Interviewer: The target is a DUF6869 domain-containing protein from Paracoccaceae.

Target sequence: MSTPLPPELLTKFKDEPDCPAGTVTIDDLAAHWLAAPLGDQPNWAQSCVFVIGEVPGWAWEFVTCALPRLATPIHAVILAAGPLEDLIQAHGLFMIDQIEALAQTSARFRYVLSGVEFYDTDDAAEIDMFERLAKLRGPAMKSGIPVGGPLPAADGVVSVD

Starting minibinder: MKRRFKFTDEELEFMLRADRKFFKRLGEKGLDPEEVAEAIHRFRRRVYPNPGEGQTIEEVIRI

Designer: All structures and binding effects discussed here are computed predictions, not laboratory measurements.

Interviewer: The starting binder is the initial template. What happens with Leu31 to Ile and Arg45 to Tyr together?

Designer: The modelled interface deteriorates sharply, and the binder cannot be placed reliably. Leu31, in a loop, only grazes target Ile74, while Arg45, in the binder's second helix, forms a salt bridge with target Glu117. Tyrosine has no positive charge to maintain that pairing, a plausible cost, though the two substitutions cannot be separated.

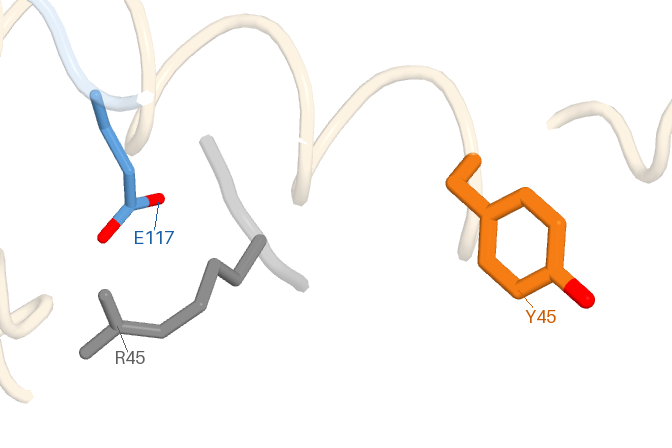
Arg45 to Tyr overlaid near target Glu117, with the old side chain gray, the new one orange and target residues blue. Here and below, any dashes link polar atoms that lie close in one sampled model; only those that persist from model to model count as bonds in the text.

Interviewer: What about Asp19 to Glu?

Designer: It ranks far lower, with no dependable binding position. Asp19, in the binder's first helix, hydrogen bonds to target Gln46. Glutamate keeps the charge but is one methylene longer, so the site may have little tolerance for extra reach.

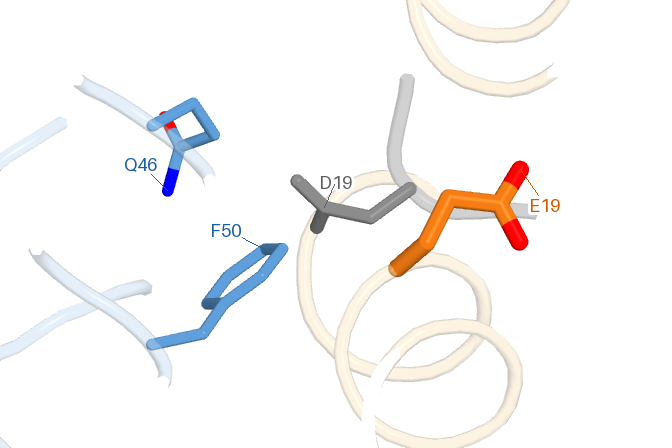
Asp19 to Glu with target Gln46 and Phe50.

Interviewer: And Gly27 to Val?

Designer: That design underperforms badly in silico, and its placement is uncertain. Gly27, in the first helix, lightly brushes Leu38 in a target loop. Glycine has no side chain, so branched valine may crowd the approach to that loop or strain the helix.

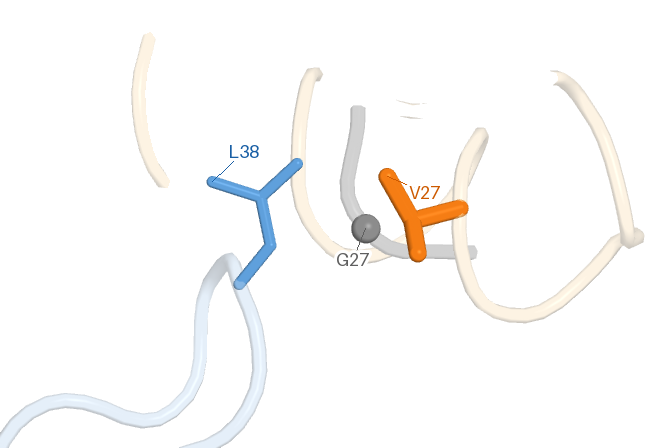
Gly27 to Val overlaid near target Leu38.

Interviewer: How does Tyr48 to Glu fare?

Designer: It ranks much lower, and no convincing complex emerges. Tyr48, in the second helix, makes only marginal contact with target Phe50 and Asp86. Glutamate removes an aromatic ring and would bring negative charge near Asp86, so repulsion is a reasonable suspicion.

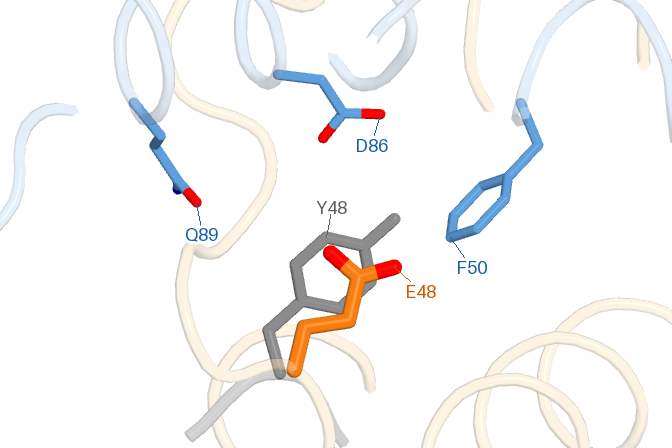
Tyr48 to Glu overlaid near target Phe50, Asp86 and Gln89.

Interviewer: What does Glu34 to Pro do?

Designer: The modelled interface deteriorates greatly. Glu34, early in the second helix, skims target Ile145, Pro146 and Val147. With proline the binder sits differently, and this position has no lasting contact. Proline's rigid ring might alter the start of the helix, but the light original contacts explain little.

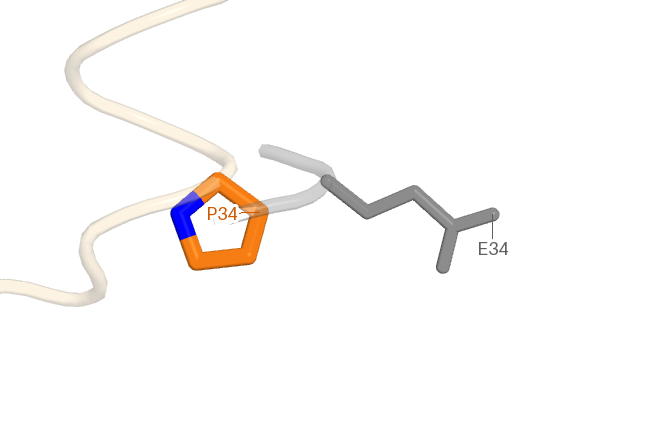
Glu34 to Pro in overlaid binders, with no target residue close enough to draw.

Interviewer: Suppose Asp19 to Glu is combined with Arg20 to Val?

Designer: The pair falls far below the template in silico. The binder adopts another orientation, where Glu19 rests against target Phe50 in place of the hydrogen bond to Gln46. Arg20, also in the first helix, lies against target Gln46, whereas the shorter valine finds no steady partner. Glu19 alone already ranks far lower, so valine's own effect is unclear.

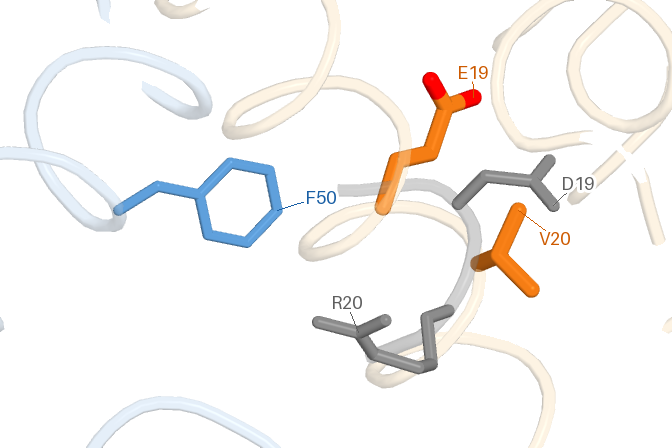
Asp19 to Glu and Arg20 to Val overlaid near target Phe50.

Interviewer: And Tyr48 to Asp?

Designer: This design also ranks far lower and lacks a trustworthy placement. Aspartate, like glutamate, replaces the ring beside target Phe50 and Asp86 with an acid. Neither length is tolerated, which suggests that the charge or the missing ring matters more than reach.

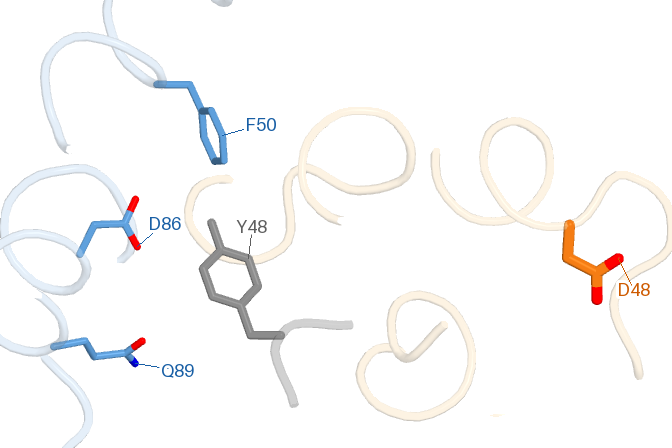
Tyr48 to Asp overlaid near target Phe50, Asp86 and Gln89.

Interviewer: What comes of Lys24 to Thr with Pro33 to Tyr?

Designer: They underperform by a wide margin in silico. In the first helix, Lys24's salt bridge to target Asp40 gives way to a faint threonine contact with Gly39. In the second, Pro33 sits against target Pro73 and Ile74, while tyrosine keeps Pro73 and reaches Val77, Val147 and Gly148. Binder Arg44 gains contact with target Gly82 but loses its salt bridge to Glu85. The new packing apparently cannot offset the lost charge pairs, though neither substitution is isolated.

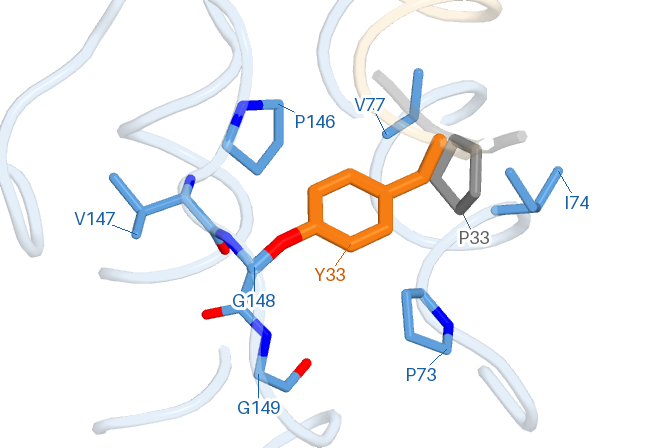
Pro33 to Tyr with target Pro73, Ile74, Val77, Val147 and Gly148.

Interviewer: How about Gly27 to Phe?

Designer: The modelled interface deteriorates severely. The binder shifts, and phenylalanine makes no consistent contact where glycine brushed target Leu38. Binder Phe23 also loses target Leu38, Lys24 loses its bridge to Asp40, and Ala37 loses Val77. As with valine, added bulk seems to be the problem.

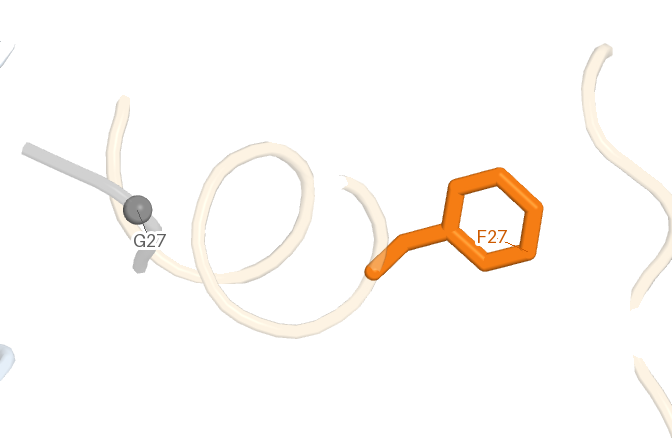
Gly27 to Phe in overlaid binders, with no target residue near enough to show.

Interviewer: What about Arg3 to Lys?

Designer: It outperforms the template in silico. Position 3 lies in the binder's N-terminal loop, where neither positively charged residue holds a steady target contact. Meanwhile, binder Lys2 loses its packing against target Tyr119 and its salt bridge to Glu126, and binder Ala37 loses target Ile145. These contacts do not explain the gain. The design becomes the new template.

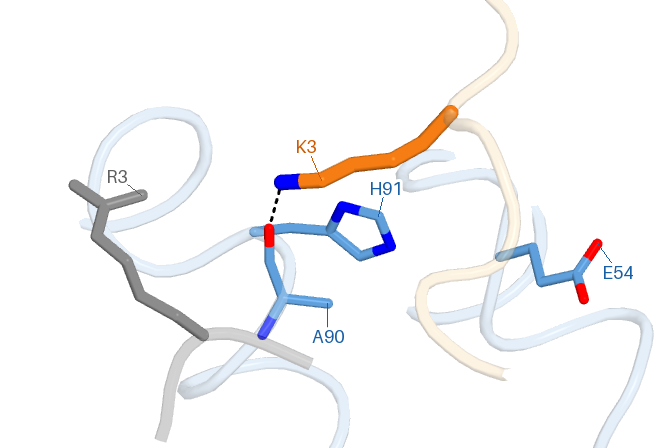
Arg3 to Lys overlaid near target Glu54, Ala90 and His91.

Interviewer: How does Asp19 to Glu behave on that template?

Designer: It again ranks far lower, without a reliable binding position. Here Asp19 lies against target Phe50. The longer acid does poorly on both templates, which points to a need for a compact side chain.

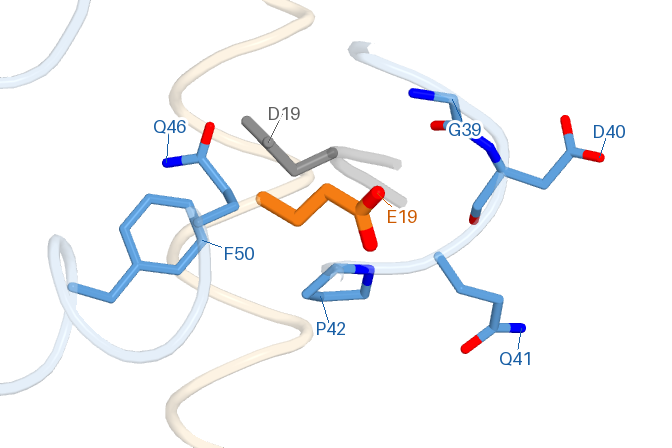
Asp19 to Glu with target residues including Asp40, Gln46 and Phe50.

Interviewer: And Phe23 to Tyr with Lys29 to Leu?

Designer: The modelled interface deteriorates drastically, leaving the placement unresolved. Both positions are in the first helix, where Phe23 leans on target Leu38 and Lys29 has no regular partner on the target. One substitution adds a hydroxyl and the other trades charge for hydrophobicity. This design alone cannot say which matters.

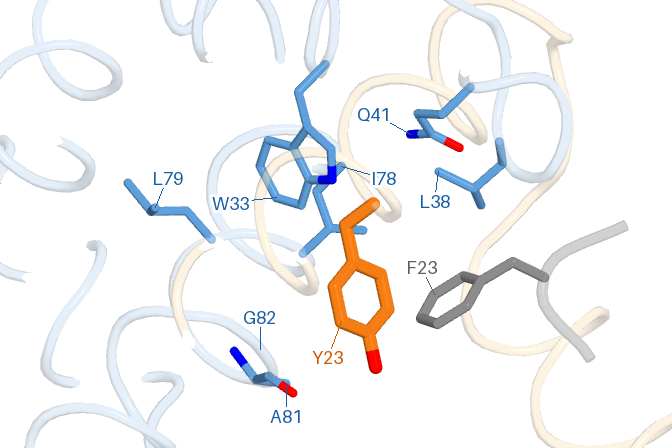
Phe23 to Tyr overlaid among target residues including Trp33, Leu38 and Ile78.

Interviewer: What does Phe23 to Tyr do by itself?

Designer: It ranks about level with the template, which stays in place. Tyrosine preserves the aromatic contact with target Leu38, and its hydroxyl seems tolerated. That implicates Lys29 to Leu in the previous drop, alone or in combination with tyrosine, for reasons the contacts do not reveal.

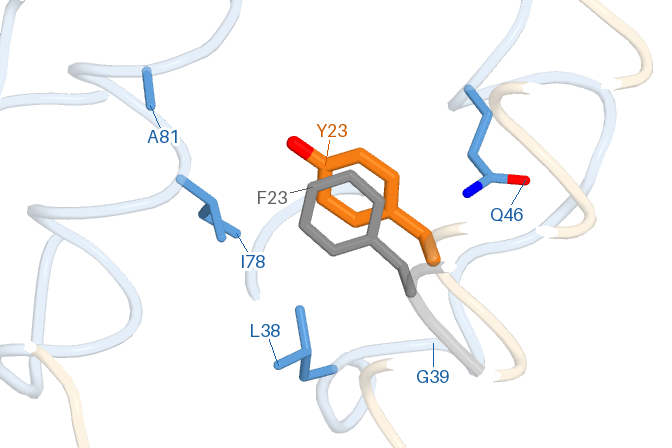
Phe23 to Tyr with target Leu38, Gly39, Gln46, Ile78 and Ala81.

Interviewer: And Arg4 to Lys alongside Phe23 to Tyr?

Designer: The modelled interface is essentially unchanged. Tyr23 again covers target Leu38. In the N-terminal loop, Arg4 has no persistent contact and lysine just reaches target Gln89. Charge and ring are both conserved, which may explain the tie. Neither substitution is carried forward.

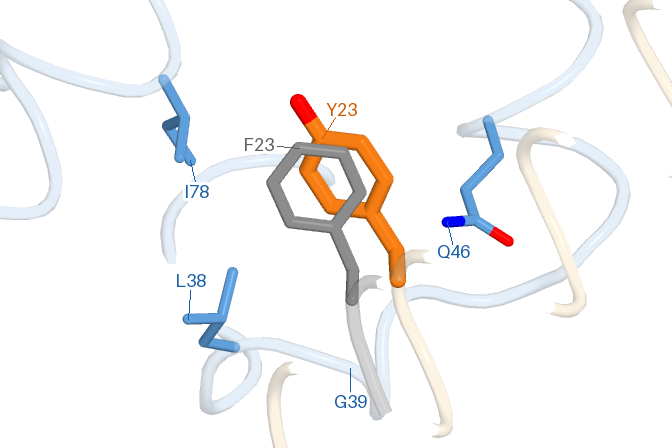
Phe23 to Tyr with target Leu38, Gly39, Gln46 and Ile78.

Interviewer: What happens with Phe23 to Val and Tyr48 to Phe?

Designer: The design underperforms heavily in silico, with no credible docking position. Valine offers target Leu38 much less surface than either aromatic residue. In this template Tyr48 hydrogen bonds to target Asp86, which phenylalanine cannot do without a hydroxyl. Either loss could be responsible.

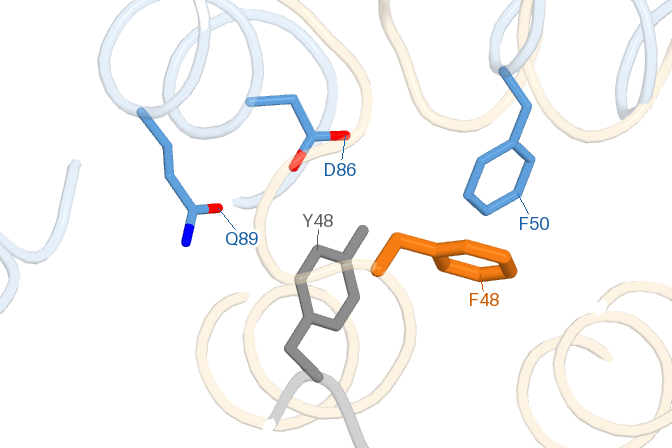
Tyr48 to Phe overlaid near target Phe50, Asp86 and Gln89.

Interviewer: How do Lys24 to Gln and Gly27 to Tyr compare?

Designer: They rank far below the template, and the binder's position is uncertain. Neutral glutamine cannot reproduce Lys24's salt bridge with target Asp40, and tyrosine adds bulk where glycine skirts target Leu38. Both echo earlier results, but their shares of the drop are unknown.

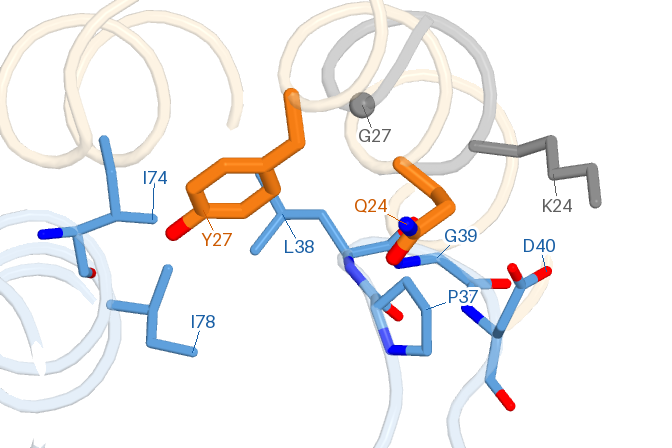
Lys24 to Gln and Gly27 to Tyr overlaid near target Leu38, Gly39 and Asp40.

Interviewer: What about Leu16 to Ile with Arg20 to Leu?

Designer: The modelled interface deteriorates steeply, and no clear arrangement is predicted. In the template's first helix, Leu16 nestles against target Gln46 and Phe50, with a hydrogen bond from its backbone to Gln46. Arg20 hydrogen bonds to target Asn43, Gln46 and the backbone of Gln41. A leucine side chain cannot supply those bonds, and isoleucine's branching may disturb the packing, so both are suspects.

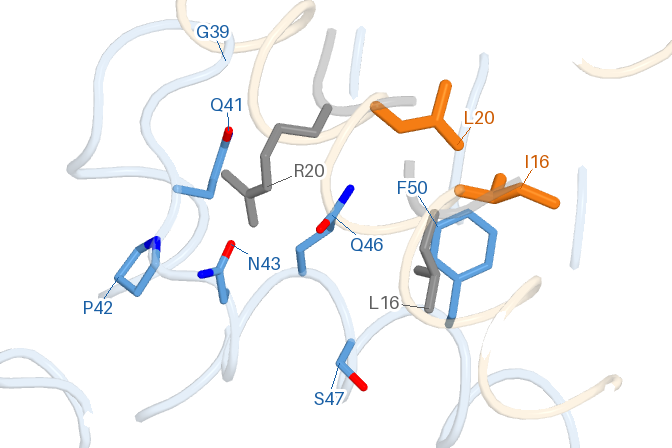
Leu16 to Ile and Arg20 to Leu overlaid near target Gln41, Asn43, Gln46 and Phe50.

Interviewer: And Phe5 to Arg with Leu12 to Lys?

Designer: That design ranks higher and becomes the template. Phe5, in the N-terminal loop, only grazes target Glu54, and arginine there has no stable contact. In the first helix, Lys12 keeps leucine's packing against target Phe50 and adds a salt bridge to Glu54. Lysine suits such a spot because its carbon chain can lie on a ring while its charged tip reaches an acid.

Elsewhere, binder Met1 gains contact with target Tyr119, and the backbones of Met1 and Lys2 hydrogen bond to target Glu117 and Gln89, respectively. Binder Arg20 and His41 lose hydrogen bonds to the target backbone at Gln41 and Gly115, and Arg44 loses packing against target Glu85. The new salt bridge is an appealing explanation, but neither substitution is tested alone.

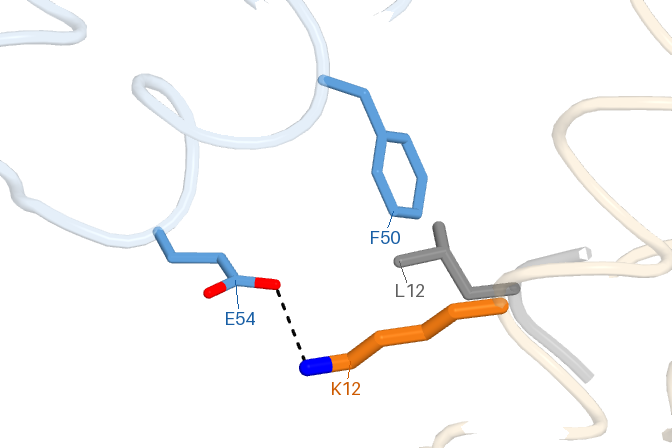
Leu12 to Lys with target Phe50 and Glu54.

Interviewer: Which design is best overall?

Designer: That one, carrying Arg3 to Lys, Phe5 to Arg and Leu12 to Lys. It ranks far higher than the starting binder, and its interface is predicted with confidence.

Final sequence: MKKRRKFTDEEKEFMLRADRKFFKRLGEKGLDPEEVAEAIHRFRRRVYPNPGEGQTIEEVIRI

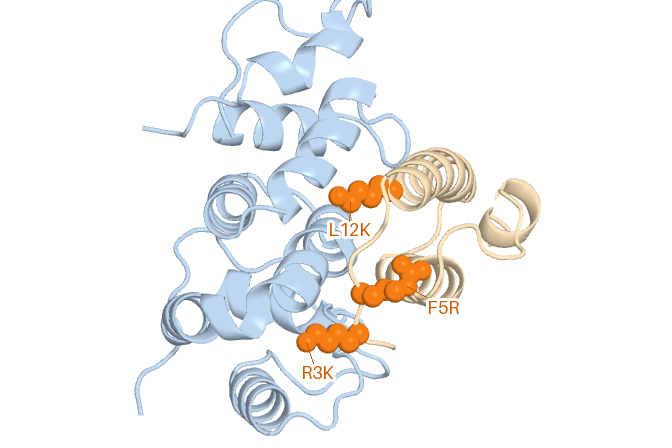
The final complex, with the target pale blue, the binder pale orange and side chains that differ from the start as orange spheres.

Interviewer: What does this target want from a binder?

Designer: The predictions favor positive side chains facing its acids. Binder Lys12 pairs with target Glu54, Lys24 with Asp40, Arg44 with Glu85 and Asp86, and Arg45 with Glu117. In the final model, binder Lys3 and Arg4 also reach target Glu126 and Asp86. Hydrogen bonds run from binder Arg20 to target Asn43 and from His41 to Glu85.

They also favor nonpolar cover: binder Met15, Leu16 and the stem of Lys12 on target Phe50, and Leu26 and an aromatic residue at 23 on target Leu38. Along the second helix, binder Pro33, Val36, Ala37 and Ile40 meet the target's Pro73, Ile74, Val77 and Ala81, though most of these positions are never varied.

Finally, they favor keeping Asp19, Gly27 and Tyr48 in the binder, avoiding a longer acid at 19, bulk at 27, acids at 48 and proline at 34. Removing the charge at 20, 24, 29 or 45 also looks risky, although that evidence comes only from paired substitutions.